The target is a putative Mu-like phage protein from bacteria: MQNKIIEEKDNKYTVIKLSDDKEIKIRHPKGRDLRFAMSGAKTDEAALTFRLASNLTCLSEAELDELEAKDCANILKEVSSFLA

The starting binder is a nanobody, numbered sequentially along its chain: QVQLVETGGGLVQPGGSLRLSCTASGFTFSDFNMRWVRQAPGKGLEWLSGIGWDGDMTTYADSVKGRFTISRDNAKNTLYLQMNSLQPDDTAVYFCAAWGGYPGGEYTPDPDYEYWGQGTQVTVSS

Modelled complex:
Amino acid sequence: MQNKIIEEKDNKYTVIKLSDDKEIKIRHPKGRDLRFAMSGAKTDEAALTFRLASNLTCLSEAELDELEAKDCANILKEVSSFLA
Amino acid sequence: QVQLVETGGGLVQPGGSLRLSCTASGFTFSDFNMRWVRQAPGKGLEWLSGIGWDGDMTTYADSVKGRFTISRDNAKNTLYLQMNSLQPDDTAVYFCAAWGGYPGGEYTPDPDYEYWGQGTQVTVSS
Repeated sequence: MQNKIIEEKDNKYTVIKLSDDKEIKIRHPKGRDLRFAMSGAKTDEAALTFRLASNLTCLSEAELDELEAKDCANILKEVSSFLA
Repeated sequence: QVQLVETGGGLVQPGGSLRLSCTASGFTFSDFNMRWVRQAPGKGLEWLSGIGWDGDMTTYADSVKGRFTISRDNAKNTLYLQMNSLQPDDTAVYFCAAWGGYPGGEYTPDPDYEYWGQGTQVTVSS
């Protein structure tokens, strides 16, 4: 199944459904989001992806850490696809 | 000189409503995501709600979804939490926090740092 894309007020969002049927909106990033994620002390791909995911979902990294592992992985996969 | 100041707490009866405010200074408020967190007596921190830097994205914990509404006014550097249908279990110190961000000016937020307020007490009791 393809995730749903919606538009609200100049932004595009990908909507994904988590394992508990909750919906999470992921804002499509702009260059400013990448610059933010790249400005942290840790420069590895995982740290960058987590910072970006946190900003794009409006979930803190602590909240992302508390998701079921497959739900977090799905969010990170979608976020990474914006960079590919 | 970064400062987040929560106001609007107090004593309210069950079923009542309160609106919390968090006024920010010392940083570019509109560059930061904001969230509300609470700590009940003798318990750990509970994340409640978050809002993106431009106000378009909001998130809520299941425990408050439908009863609490987060909002922000970037022109006033203020974050809000409207709390309705309050219950005794909502009794806690409520904190606002700033994190992440979207660099828009001279100052680039430190992505590894969070700014926190000192908290405001909400007590729900008959």

All structures and effects on binding are computed rather than measured, and reflect how a structure prediction model judges the interface.

The first design, G52W in CDR2, is predicted to bind worse than the start. The glycine just grazes target C58, and with tryptophan there the nanobody can no longer be placed reliably. There is probably too little room for an indole ring.

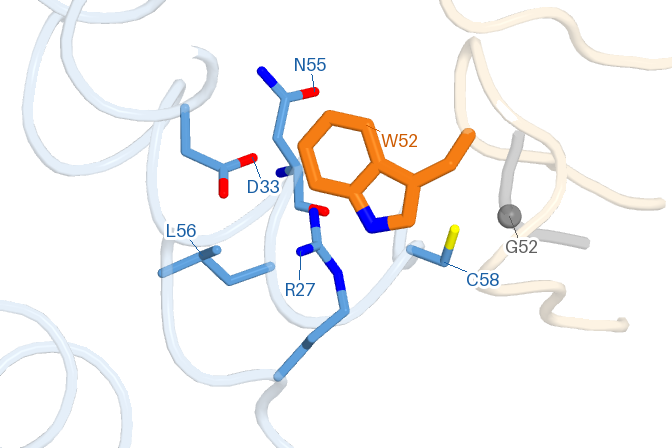
G52W near target R27, D33, N55, L56 and C58, with the old side chain in gray, the new one in orange and target residues in blue. The close-ups each come from a single predicted structure, whose polar contacts are dashed; the discussion ignores those that don't recur across predictions.

With R35T in CDR1, predicted affinity is lower. The arginine hydrogen-bonds to target S60, whereas the threonine design yields no convincing complex. A short, neutral side chain presumably cannot reach that far.

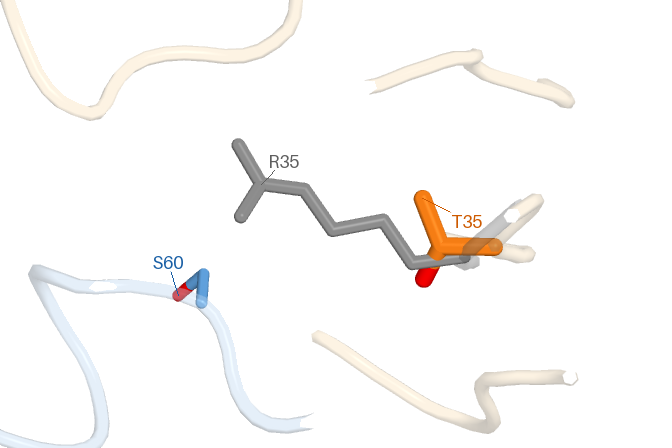
The binder's R35T change beside target S60.

Y102E in CDR3 weakens predicted binding. The tyrosine lies against target R32 and D33. Glutamate gives up that aromatic surface and could bring a negative charge near D33, though the variant's placement is too uncertain to confirm either explanation.

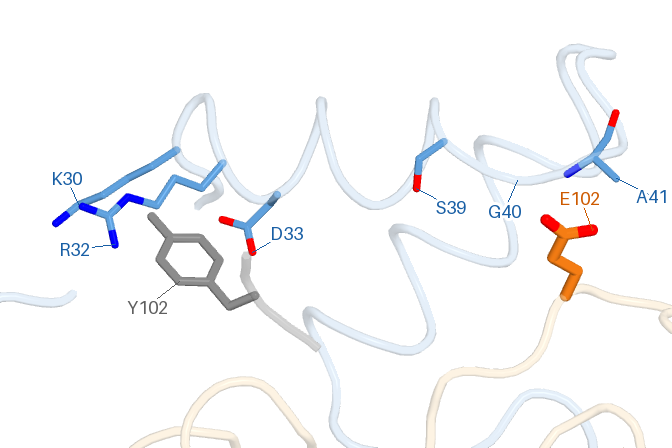
Y102E laid onto the earlier design's pose, with target K30, R32, D33, S39, G40 and A41.

The M57A design, changed in CDR2, is predicted to bind worse. The flexible methionine nestles among target Y13, K25, L56, T57 and C58. Alanine likely leaves that space unfilled, and no dependable binding mode emerges.

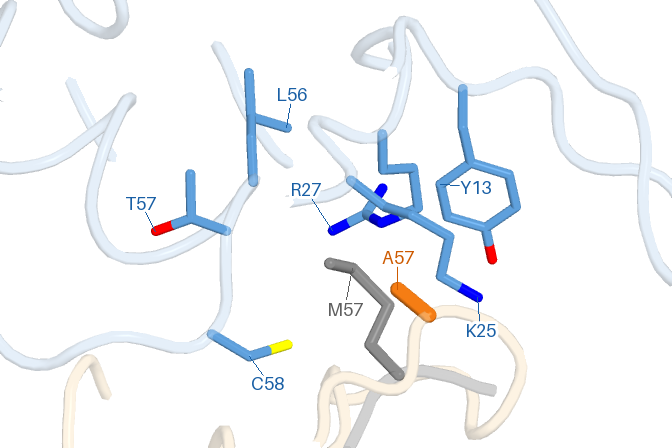
M57A among target Y13, K25, R27, L56, T57 and C58.

G104A in CDR3 leaves predicted binding about the same. Neither residue holds a contact with the target, but the binder shifts: its Y102 moves from target R32 and D33 to F36, its P103 leaves F36, and its Y107 meets target S39. These trades seem to cancel, and the start remains the current lead.

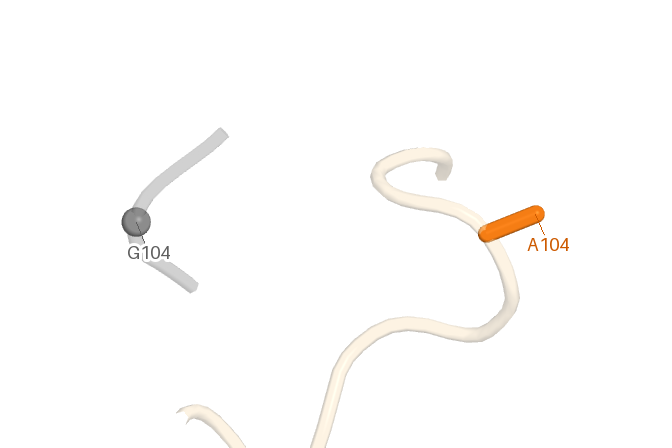
G104A, with the old binder laid onto the new pose and no target residue near enough to draw.

Predicted affinity is lower with N33Q in CDR1. The asparagine hydrogen-bonds to target N55, while the glutamine design has no trustworthy pose. Both carry an amide, so the likely problem is the extra methylene pushing it out of position.

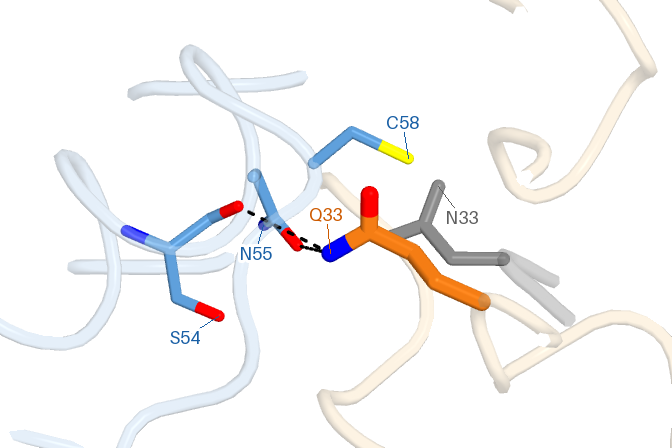
N33Q beside target S54, N55 and C58.

R35K/W53Y, spanning CDR1 and CDR2, is predicted to bind far better and becomes the current lead. Binder K35 keeps the hydrogen bond to target S60 and adds a salt bridge to E63. At binder position 53, tryptophan only brushes target R27, and tyrosine brushes R27, R32 and D33. Meanwhile, framework W47 loses its hydrogen bond to target E63, and binder Y102 leaves target D33. The new charge pair is a plausible source of the gain, but neither change is tested alone.

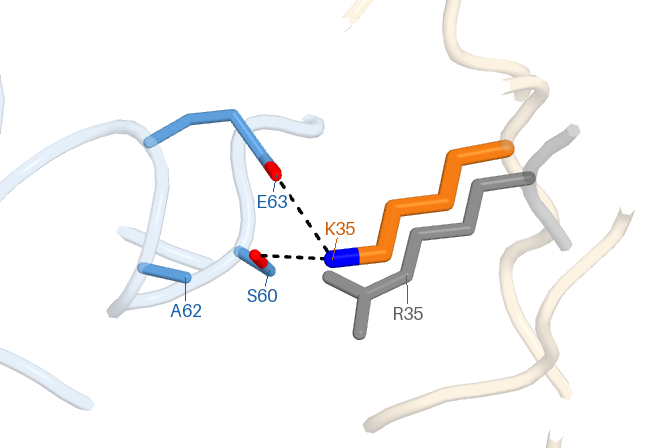
The binder's R35K change with target S60, A62 and E63.

Adding T108P in CDR3 makes predicted binding stronger, and the change is carried forward. The threonine skims target S39, while the proline has no persistent partner here. Elsewhere, binder T59 settles against target C58. Proline restricts the backbone and may steady a useful loop shape, since its own contacts do not explain the gain.

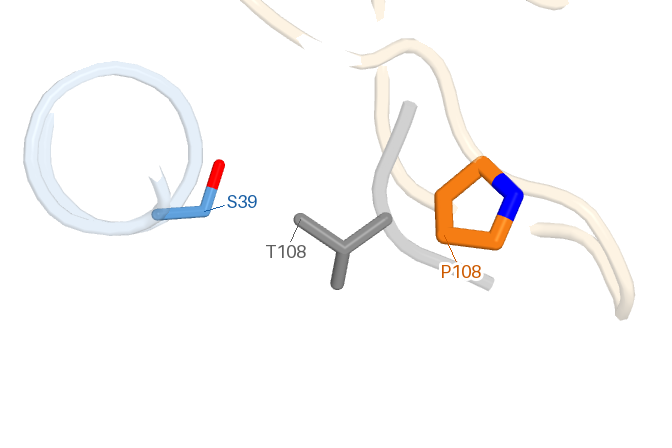
T108P near target S39.

With Y102W in CDR3, predicted affinity is essentially unchanged, so the current lead keeps its tyrosine. Tryptophan still rests on target R32 and also reaches target R35, while binder T59 loses its packing against target C58. Either aromatic ring seems able to lie along these arginines, a role for which glutamate is apparently less suited.

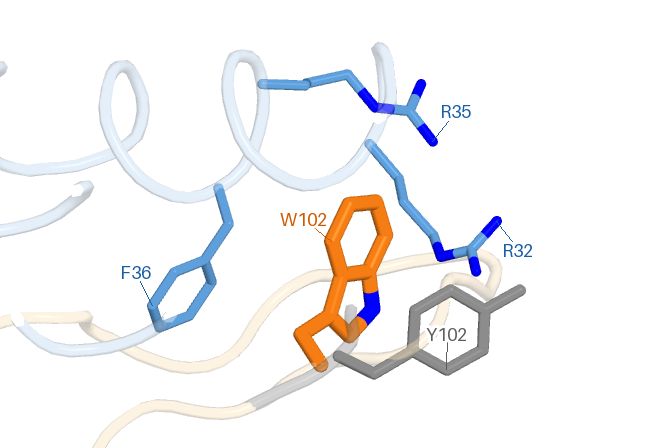
Y102W with target R32, R35 and F36.

D112G in CDR3 is predicted to bind worse than the current lead. The aspartate forms a salt bridge with target R51 and a hydrogen bond to the backbone of A41, and glycine makes neither. Binder P111 and T59 also lose packing against target F36 and C58 respectively, although binder Y107 gains target S39. The carboxylate probably fastens this end of the loop.

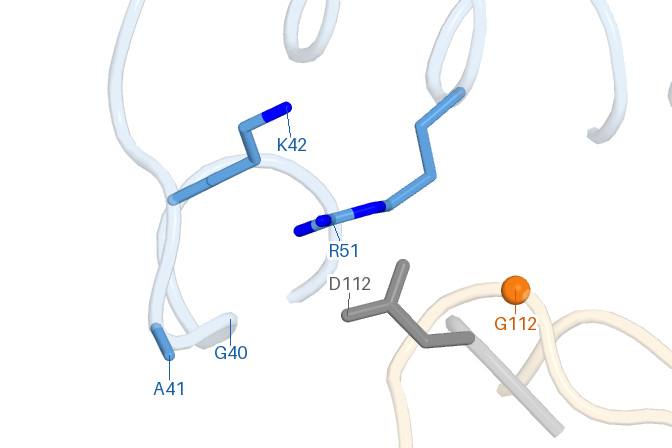
D112G near target G40, A41, K42 and R51.

Next door, P111G lowers predicted affinity. The proline ring sits against target F36, S39, G40 and R51, whereas glycine keeps only a glancing contact with R51. Binder D31 and Y53 pick up target R32, but binder G101 loses its backbone hydrogen bond to target N55, and binder T59 leaves target L59. Losing both the ring's surface and its stiffness is the likely cost.

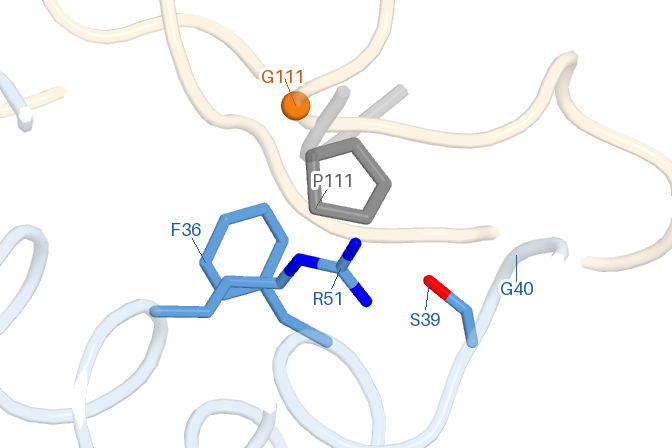
P111G with target F36, S39, G40 and R51.

For the CDR2 pair I51W/Y53L, predicted binding is weaker. Tryptophan, like isoleucine, hardly reaches target C58, and leucine gives up the tyrosine's light contacts with target R27 and R32. Binder T59 loses its hydrogen bond to the target C58 backbone and its packing on C58 and L59. New contacts from binder Y102 to target R27 and D33, and from binder P103 to target R35, evidently do not compensate. Either change could be responsible.

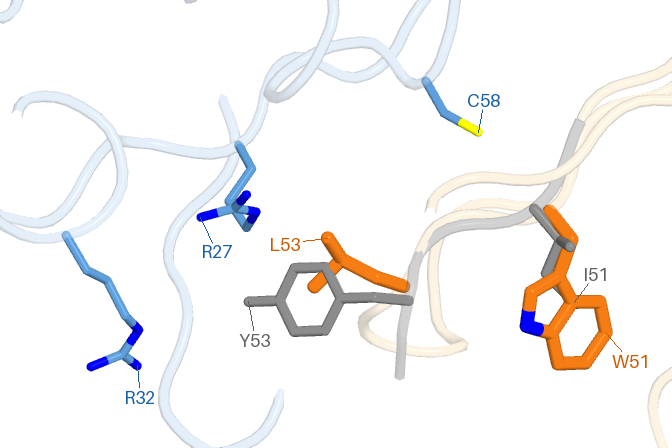
I51W/Y53L with target R27, R32 and C58.

G101R/D112E in CDR3 is predicted to bind far worse. Binder position 101 trades its backbone hydrogen bond to target N55 for arginine packing against F36. At 112, glutamate loses the aspartate's links to target A41 and R51 and lies near the similarly charged E61. Binder Y107 gains target S39. The lost polar contacts offer a reasonable explanation, though the two changes cannot be separated.

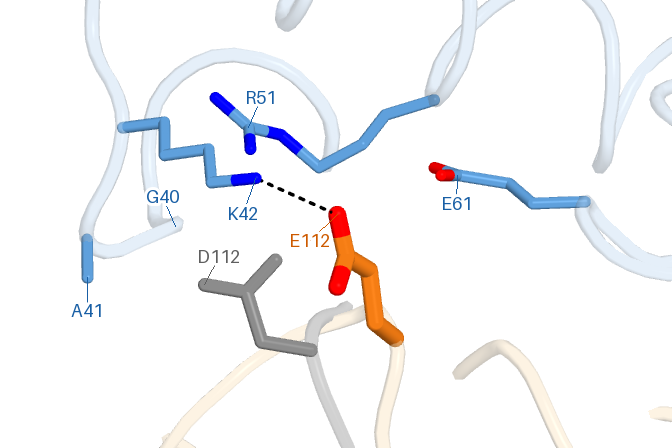
D112E with target G40, A41, K42, R51 and E61.

P111Q in CDR3 gives weaker predicted binding. Glutamine retains none of the proline's packing on target F36, S39, G40 and R51. The salt bridge from binder D112 to R51 also goes, as does binder P103's contact with F36, while binder Y53 gains target R32. Together with the glycine result, this suggests that the compact ring both fits the surface and organizes the loop.

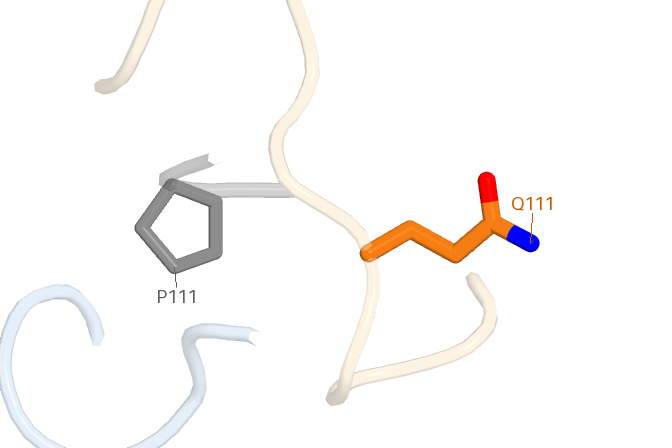
P111Q, with the old binder laid onto the new pose and no target residue within drawing range.

With Y113Q in CDR3, predicted affinity is higher, and this design becomes the current lead. Neither side chain engages the target steadily, so the effect appears indirect. Binder Y102 and P108 now lie against target F36, and P108 also meets S39, while binder P103 leaves F36 and binder T59 stops packing on target C58. Replacing the bulky ring may let CDR3 seat better on this helix.

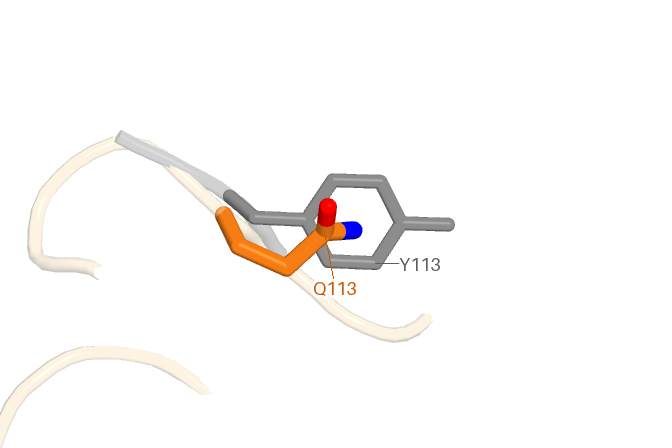
Y113Q, with no target residue close enough to show.

G50Y/P108N, in CDR2 and CDR3, makes predicted binding far weaker. Where glycine merely grazes target C58, tyrosine presses against C58, L59 and E63 and hydrogen-bonds to S60 and E63. However, binder K35 and W47 lose their packing on S60 and L59 respectively, and binder T59 loses its hydrogen bond to the C58 backbone. Asparagine also gives up the proline's contacts with target R35, F36 and S39. The tyrosine may crowd its neighbors, the loop may loosen without proline, or both.

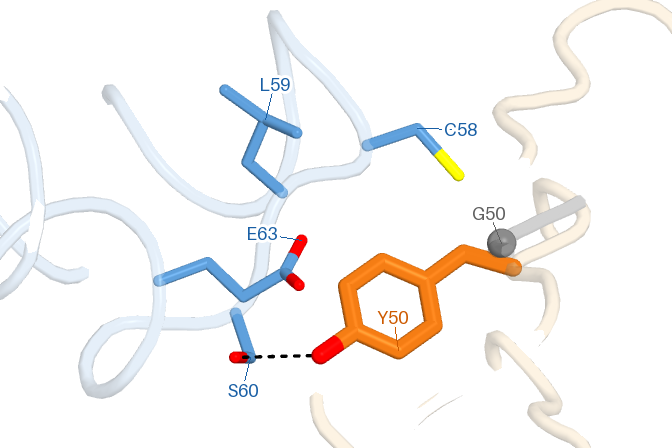
G50Y with target C58, L59, S60 and E63.

The best design overall carries R35K/W53Y/T108P/Y113Q. Its interface is modelled with confidence, and it is predicted to bind far better than the start.

Its sequence is: QVQLVETGGGLVQPGGSLRLSCTASGFTFSDFNMKWVRQAPGKGLEWLSGIGYDGDMTTYADSVKGRFTISRDNAKNTLYLQMNSLQPDDTAVYFCAAWGGYPGGEYPPDPDQEYWGQGTQVTVSS

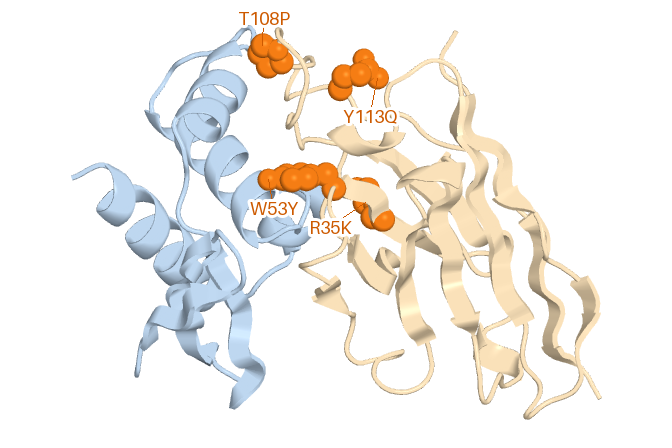
The whole final complex, with the target in pale blue, the binder in pale orange and the side chains that differ from the start as orange spheres.

Against this target, the predictions favor a binder that holds two neighboring surfaces. Along target S54 to E63, they favor asparagine at binder position 33 for target N55, a long hydrophobic methionine at 57, and lysine at 35 for target S60 and E63, a preference seen together with tyrosine at 53. Binder W47, T59, W99 and the G101 backbone complete this patch. Binder D56 and D62 pair with target K9 and K22, though their importance is untested.

On the surface formed by target R32 to G40 and R51, the predictions favor a well-shaped CDR3: an aromatic ring at 102, prolines at 108 and 111 against target F36 and S39, aspartate at 112 for target R51, and glutamine over tyrosine at 113. They disfavor trimming binder positions 35, 57 or 112, lengthening 33, putting glutamate at 102 or replacing the proline at 111. They also favor keeping binder position 52 small, and possibly 50 and 101, where the evidence comes only from paired changes.